# Fitting a minibinder to an alginate export domain

A protein surface built from β-strands poses two chemical problems at once. Its exposed backbone needs hydrogen-bond partners, and its side chains, some greasy and some charged, need neighbors of suitable shape and polarity. The site here, on an alginate export domain-containing protein from a Verrucomicrobiales bacterium, presents both to a 64-residue minibinder with one strand and two helices.

The target sequence: MVDSVDIVRLDGTGAPVLSGAAGGTAPGLMIRYRHGFGGLKRLFYFRQDLANGSMRAGSPLLNFVARQGAPPVLLKSASYLMHDGRFSVIKNFILRNSAGIVQDPSGVPWRDLAASGLDLRLYGDYQGTLGIFSQQPDLRAAYQSGRWPAQPVDFGFGYLFRPSNTSIIVARRR

The starting binder: HSYDDDKKDFVIAIKDTDDDDDFSFDIDRYFEKILEAKDVKEAKKIFDKVLDEIEKLIDEFLKK

The predicted pose of the binder on its target:
Amino acid sequence: MVDSVDIVRLDGTGAPVLSGAAGGTAPGLMIRYRHGFGGLKRLFYFRQDLANGSMRAGSPLLNFVARQGAPPVLLKSASYLMHDGRFSVIKNFILRNSAGIVQDPSGVPWRDLAASGLDLRLYGDYQGTLGIFSQQPDLRAAYQSGRWPAQPVDFGFGYLFRPSNTSIIVARRR
Amino acid sequence: HSYDDDKKDFVIAIKDTDDDDDFSFDIDRYFEKILEAKDVKEAKKIFDKVLDEIEKLIDEFLKK
Repeated sequence: MVDSVDIVRLDGTGAPVLSGAAGGTAPGLMIRYRHGFGGLKRLFYFRQDLANGSMRAGSPLLNFVARQGAPPVLLKSASYLMHDGRFSVIKNFILRNSAGIVQDPSGVPWRDLAASGLDLRLYGDYQGTLGIFSQQPDLRAAYQSGRWPAQPVDFGFGYLFRPSNTSIIVARRR
Repeated sequence: HSYDDDKKDFVIAIKDTDDDDDFSFDIDRYFEKILEAKDVKEAKKIFDKVLDEIEKLIDEFLKK
């Protein structure tokens, strides 16, 4: 049950504030909802410039995540930007400050996830044979190794373009 | 109340503003549609479509 959907922006301290109109910055969402016996839950969705120039110290997004402590779930859409050194600040911040990460192979690089000490789970199949995905030989080896037996994608969502052939990586802080 | 009152029930999704990759998850498409919704009633309808799937994801994440 959805209690509210609010468009929010982050102030300079990283606090979410209600936004009444579109500005020069991309607004985010705060969704308050209930499910089962868990009480009220909040989901935030932000579109932000994630390049290192914007993610320097004092960034509202980084301050927001820091104020939340270790957020329980962090969903990452496909983009490969964290495979580029120009996005290293947000990549390292997510690895250090999330309770967990839910992503596809285009999120945080597998080599960084595997070195992080997080508890890793693989879902679906290795996608690097499709021309729209980048190769990750270490991820391919992980799918083949049996150390992380690939589970069926059973979330009821997947790739918009290829819904029947989806890969998800879950990384949890122990 | 602060937005920080119940950190145990937080879910955060983050996307780059310059990300134009159409091969995102369909769930990310729902968030973009919610941002573009004309009013709160439409936004709630869109989120209701994916709420059960978000909760399945959270439940799987909480498994030991």

All structures and binding outcomes here are computed, with nothing measured. Each variant is made from the best design so far, the incumbent, and compared with it. Mutations are always in the binder.

## 1. Do tyrosine in place of Asp6 and methionine in place of Leu51 improve affinity?

Asp6 lies in a loop with no steady target contact, while Leu51, in the second helix, packs against target Met1 and Tyr33. No, predicted affinity is poorer. No reliable pose emerges, so neither mutation can be singled out.

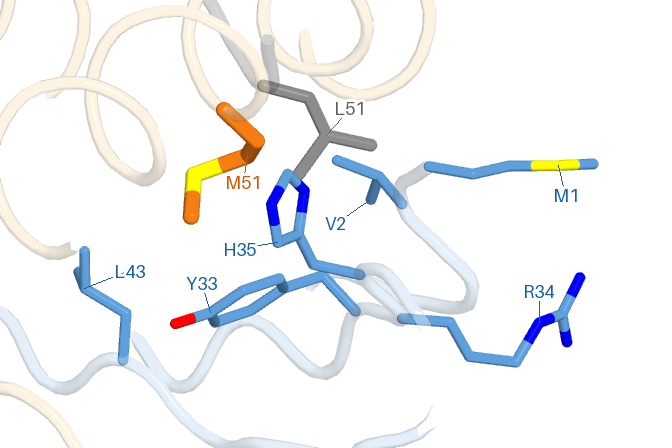
Methionine (orange) in place of Leu51 (gray), with target residues in blue, including Met1 and Tyr33. In every panel, a dashed line is a polar contact in that particular model; the description keeps to bonds found in a majority of the models.

## 2. What is the impact of serine in place of Lys44 and proline in place of Asp48?

Both sit in the second helix. Lys44 rests on target Val2 and hydrogen-bonds to the backbone of target Asp3, while Asp48 only grazes that valine. Predicted binding strength decreases, and the pose becomes uncertain. Proline may disrupt the helix, though losing the lysine could also matter.

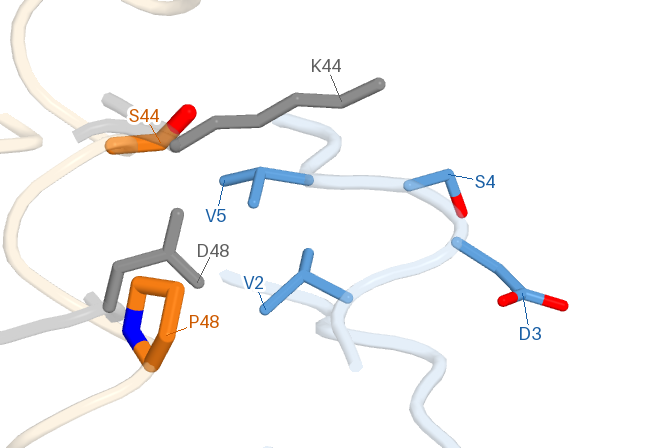
Serine at 44 and proline at 48, near target Val2 and Asp3.

## 3. What's the verdict on glycine in place of Ile14?

This strand residue packs against target Leu74. The verdict is unfavorable: weaker predicted binding, with no dependable pose. Glycine probably costs both hydrophobic contact and strand stiffness.

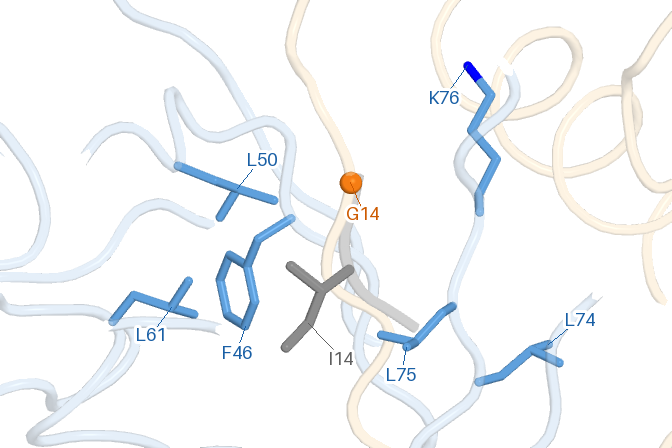
Glycine at 14, near target Leu50, Leu61 and Leu74.

## 4. How does a variant with leucine in place of Tyr3 and isoleucine in place of Phe10 rank?

Loop residue Tyr3 has no lasting contact; Phe10, on the strand, touches target Phe44, Gln68 and Pro72. The variant is predicted to be level with the incumbent. Ile10 packs on target Arg42 and Phe44, and Leu3 reaches target Pro16 and Met30, so new contacts may offset lost ones.

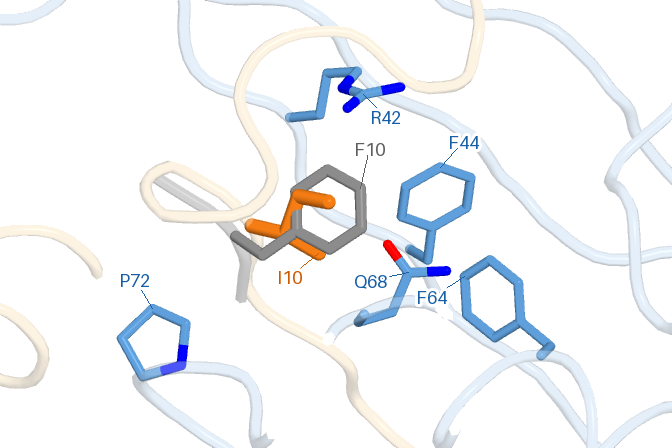
Isoleucine at 10, near target Arg42, Phe44 and Pro72.

## 5. How is binding affected by glutamine in place of Lys7 and aspartate in place of Glu55?

Loop residue Lys7 has no steady partner. Glu55, in the second helix, hydrogen-bonds to target Tyr33 and His35 and forms a salt bridge with target Lys41. The predicted effect is negative, with no trustworthy pose to explain it. Aspartate suits helices less well than glutamate, but either mutation could be responsible.

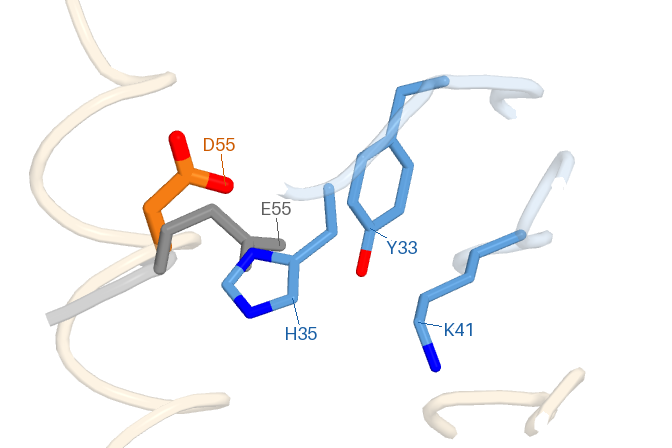
Aspartate at 55, near target Tyr33, His35 and Lys41.

## 6. Does isoleucine in place of Ala13 improve affinity?

Ala13 pairs its backbone with target Phe44 and Phe46 and touches target Tyr45. Yes, predicted affinity is better, and this variant becomes the incumbent. Ile13 keeps those contacts and adds target Leu43 and Leu75. A branched, strand-favoring side chain likely fills hydrophobic space that alanine leaves empty.

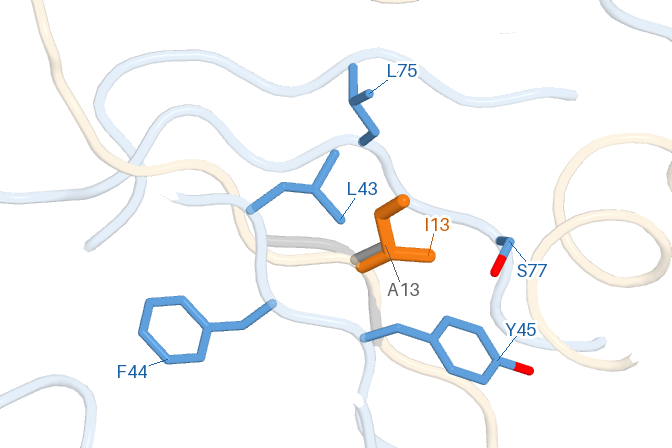
Isoleucine at 13, among target Leu43, Tyr45 and Leu75.

## 7. What is the impact of leucine in place of Tyr3 and serine in place of Lys64?

Tyr3 has no regular partner, and the terminal Lys64 only brushes target Arg121 and Arg172. Predicted binding strength is unaffected. Leu3 finds no steady contact this time, and a backbone hydrogen bond from Ser64 to target Arg121 brings no evident benefit.

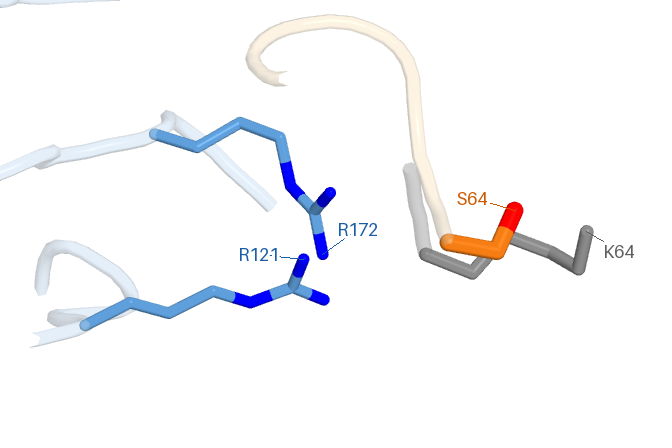
Serine at 64, near target Arg121 and Arg172.

## 8. What's the verdict on lysine in place of Asp4?

Asp4 lies in the opening loop, without steady target contact. The prediction is indifferent: no real change. Lysine finds no partner either, which probably explains why reversing the charge does so little.

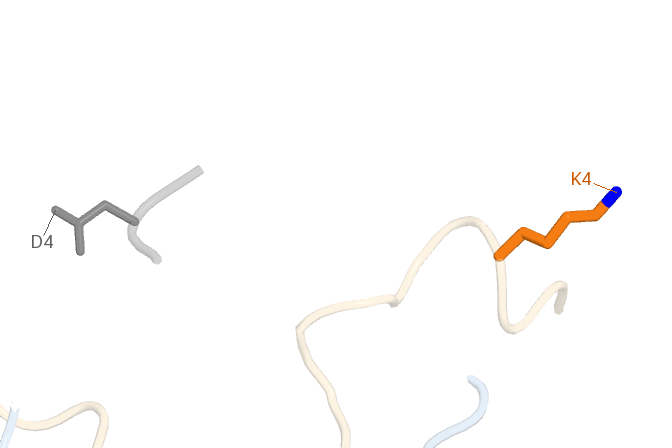
Lysine at 4, with the old binder overlaid on the new pose and no target residue close enough to draw.

## 9. How does a variant with proline in place of His1 rank?

The binder's first residue has no consistent hold on the target. The variant is predicted to be level with the incumbent. Proline makes no steady contact either, and small shifts elsewhere appear to cancel.

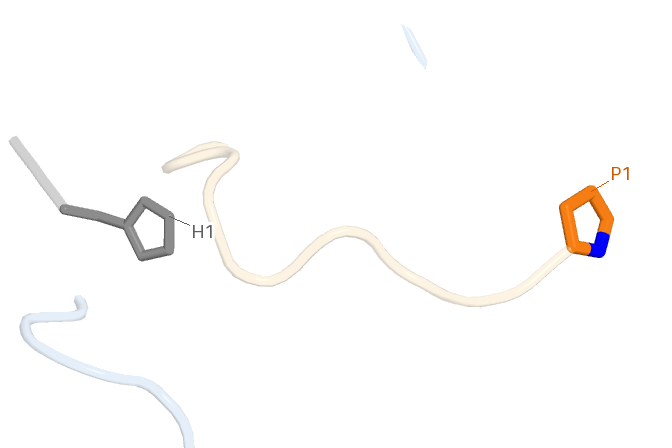
Proline at 1, with the old binder overlaid on the new pose and no target residue within drawing range.

## 10. How is binding affected by valine in place of Phe10 and tyrosine in place of Val11?

Phe10 now touches target Phe44, Phe64, Gln68 and Pro72. Its strand neighbor Val11 packs on target Leu43 and Leu75 and pairs with the backbone of target Arg42 and Phe44. The predicted effect is positive, and both mutations carry forward.

Val10 touches fewer side chains but gains a backbone hydrogen bond to target Val73. Tyr11 keeps the pairing and packs on target Lys41, Val73 and Leu75. Moving bulk one place along may seat the strand better, though the credit cannot be divided.

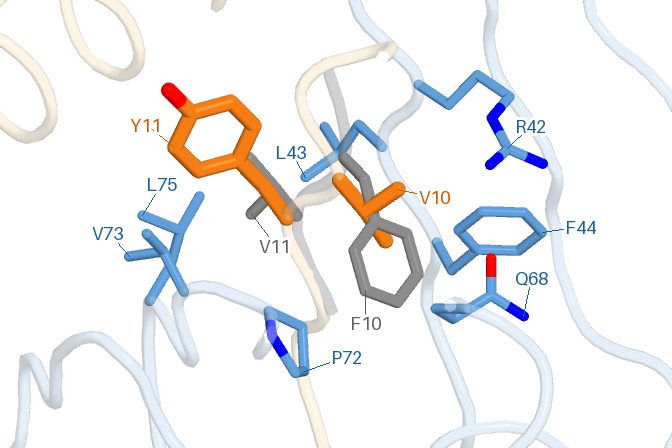
Valine at 10 and tyrosine at 11, near target Phe44, Pro72, Val73 and Leu75.

## 11. Do leucine in place of Ile14 and histidine in place of Phe31 improve affinity?

Ile14 now touches target Leu50, Leu61 and Leu74. Phe31, in the first helix, nestles among target Leu29, Ile31, Leu43 and Tyr45. No, predicted affinity is far poorer. Leu14 shifts to target Phe46 and Leu61, while His31 loses target Ile31 and Leu43. A polar ring in that greasy patch is the likelier culprit, although this variant cannot separate the two.

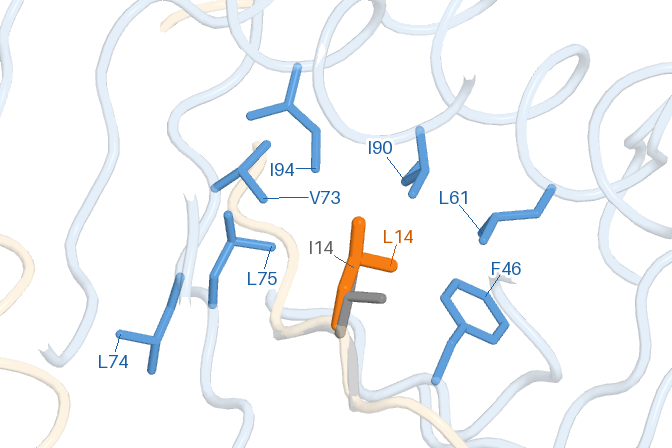
Leucine at 14, near target Phe46, Leu61 and Leu74.

## 12. What is the impact of valine in place of Lys44 and glutamine in place of Ile54?

In the second helix, Lys44 packs on target Val2, and Ile54 lightly touches target Tyr33, Leu43 and Leu75. Predicted binding strength decreases sharply, leaving no credible pose. Valine is a poor helix former and glutamine brings polarity into oily surroundings; either could contribute.

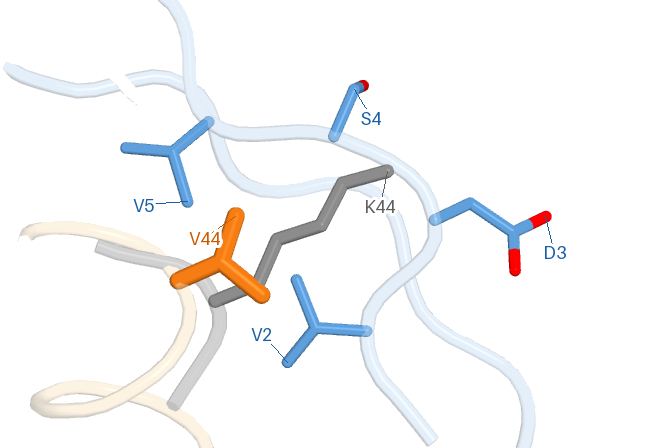
Valine at 44, near target Val2 and Asp3.

## 13. What's the verdict on alanine in place of Glu55?

Glu55 hydrogen-bonds to target Tyr33, packs on target His35 and makes a salt bridge with target Lys41. The prediction is indifferent: no real change. Alanine keeps only the histidine contact, and binder Asp52 gains a hydrogen bond to that same residue. Glutamate's polar links look dispensable, at least with a helix-friendly replacement.

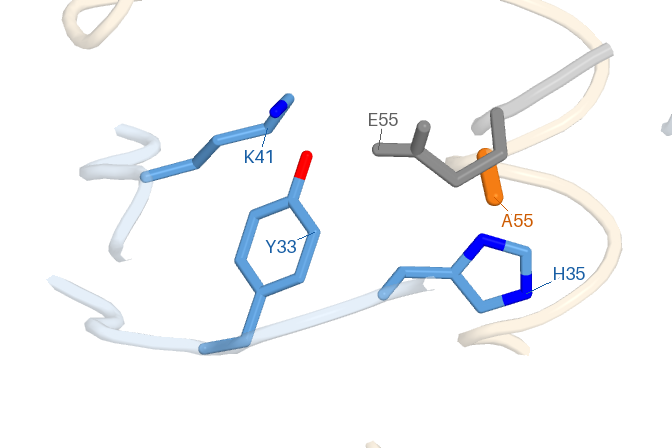
Alanine at 55, near target Tyr33, His35 and Lys41.

## 14. How does a variant with lysine in place of both Asp4 and Glu53 rank?

Asp4 has no steady partner, while Glu53, in the second helix, packs on target Gly156 and hydrogen-bonds to its backbone. The variant is predicted to rank above the incumbent and replaces it.

Lys4 remains unengaged, and Lys53 makes the same contacts as glutamate, so contacts don't explain the gain. Lysine at 4 was neutral alone on an earlier incumbent, which points tentatively to position 53 or to overall charge.

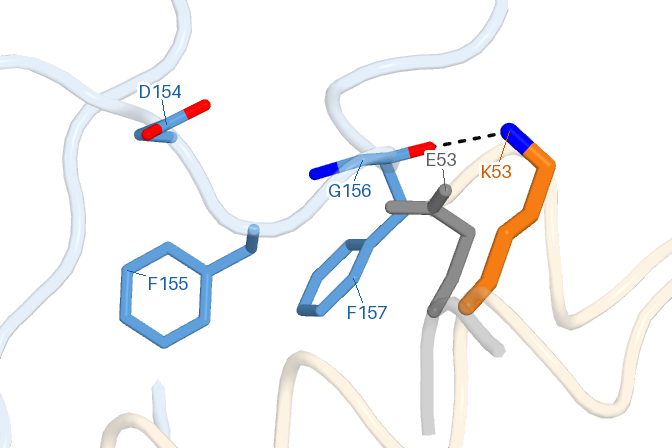
Lysine at 53, beside target Phe155, Gly156 and Phe157.

## 15. How is binding affected by glutamate in place of Tyr11 and leucine in place of Lys64?

Tyr11 now packs on target Lys41 and Pro72, while Lys64 skims target Arg172. The predicted effect is negative. Glu11 keeps the backbone pairing and hydrogen-bonds to target Tyr33, but loses the ring's packing. Leu64 gains a backbone hydrogen bond to target Arg172. Trading an aromatic for a charge within the strand is the more plausible cause.

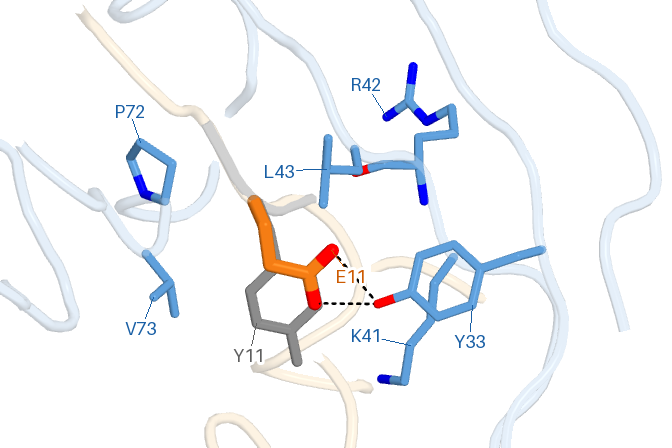
Glutamate at 11, near target Tyr33, Lys41 and Pro72.

## 16. Do tyrosine in place of Glu60 and arginine in place of Lys64 improve affinity?

Glu60, late in the second helix, hydrogen-bonds to target Arg121 and Tyr123 and packs on target Phe155. Lys64 hardly reaches target Arg172. No, predicted affinity is about equal.

Tyr60 trades those hydrogen bonds for ones to target Asp154 and adds packing on target Ile168. Arg64 forms a salt bridge with target Asp119 but sits near the like charge of target Arg172. Gains and losses seem to balance.

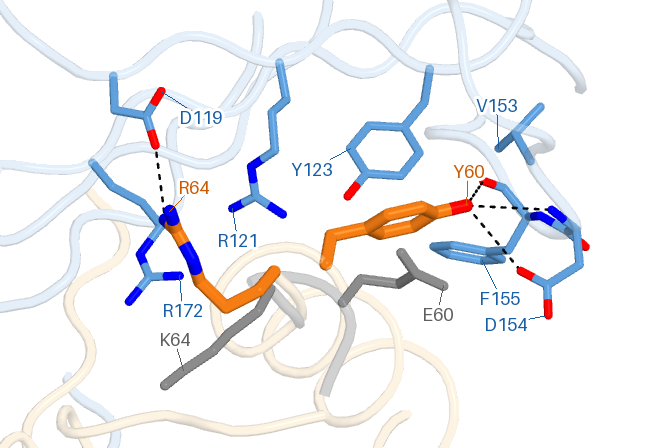
Tyrosine at 60 and arginine at 64, near target Asp119, Tyr123, Asp154 and Arg172.

## 17. What is the impact of leucine alone in place of Ile14?

In this incumbent, Ile14 packs on target Leu50. Predicted binding strength is unaffected. Leucine settles against target Phe46, Leu61 and Val73, apparently an equally good hydrophobic fit. That strengthens the case against His31 in variant 11.

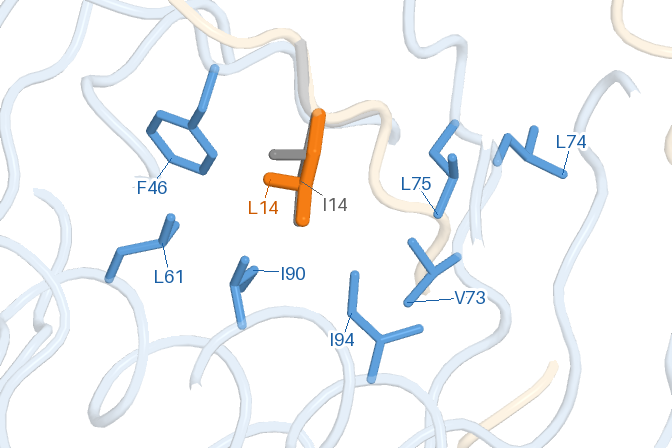
Leucine at 14, among target Phe46, Leu61 and Val73.

## 18. What's the verdict on proline in place of Glu55?

Glu55 still contacts target Tyr33, His35 and Lys41. The verdict is unfavorable: weaker predicted binding. Proline packs on the two rings but loses the polar links. Alanine lost those harmlessly, so helix distortion is the better explanation, consistent with binder Phe47, Lys56 and Phe61 also losing contacts.

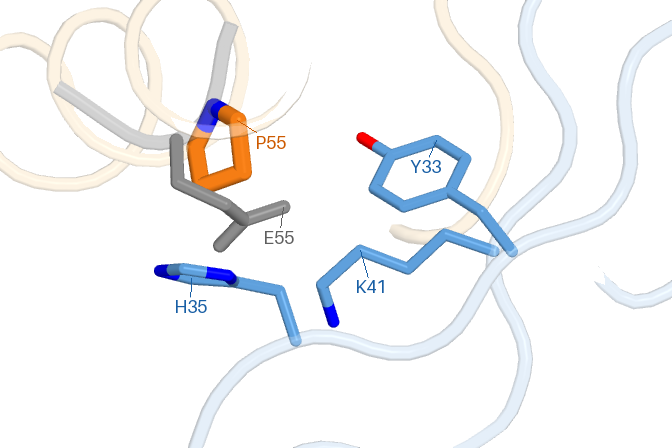
Proline at 55, near target Tyr33, His35 and Lys41.

## 19. How does a variant with serine alone in place of Lys64 rank?

Lys64 makes only glancing contact with target Arg172. The variant is predicted to be level with the incumbent. Serine is just as loosely engaged, suggesting that this side chain contributes little.

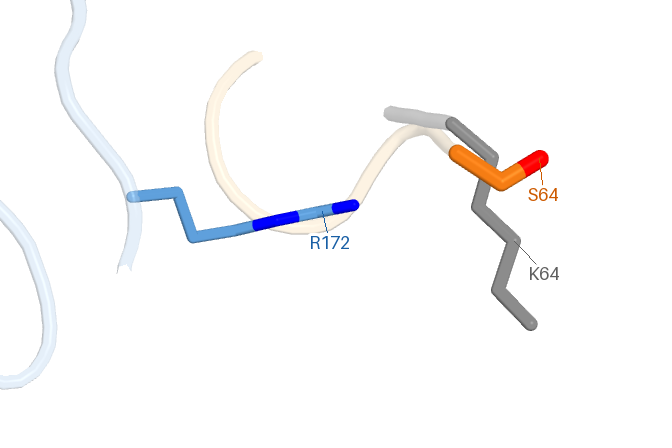
Serine at 64, near target Arg172.

## What this target wants

The best design is variant 14, which carries Lys4, Val10, Tyr11, Ile13 and Lys53. It has a confidently modelled interface and is predicted to bind far better than the starting binder.

Its sequence: HSYKDDKKDVYIIIKDTDDDDDFSFDIDRYFEKILEAKDVKEAKKIFDKVLDKIEKLIDEFLKK

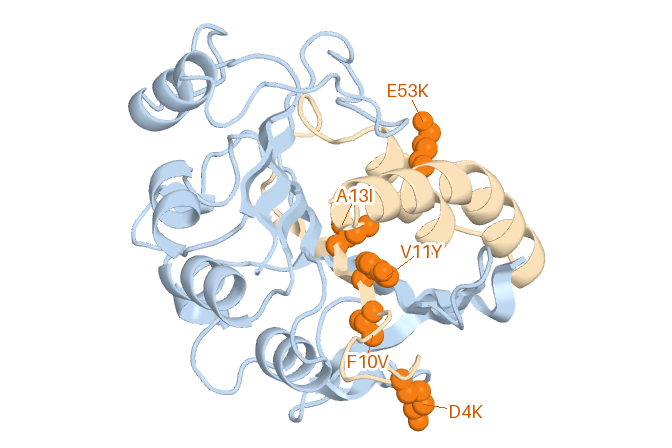
The final complex, with the target pale blue, the binder pale orange and side chains that differ from the start as orange spheres.

The predictions favor a binder strand paired with the target backbone from Arg42 to Gln48 and lined with hydrophobic side chains. That means isoleucine at 13 against target Leu43 and Tyr45, isoleucine or leucine at 14, and valine at 10 together with tyrosine at 11.

On the helices, they favor keeping Phe31 in its greasy patch and, less certainly, Lys44, Leu51 and Ile54, which were only changed alongside other residues. Binder Phe25, Phe47 and Phe61 also pack extensively but were never varied. Lysine at 53 looks useful, while positions 1, 3, 4 and 64 appear tolerant.

The features to avoid, by these predictions, are glycine at 14, proline within the second helix and, probably, polar replacements at 11 and 31. At 55, preserving the helix seems to matter more than preserving the salt bridge.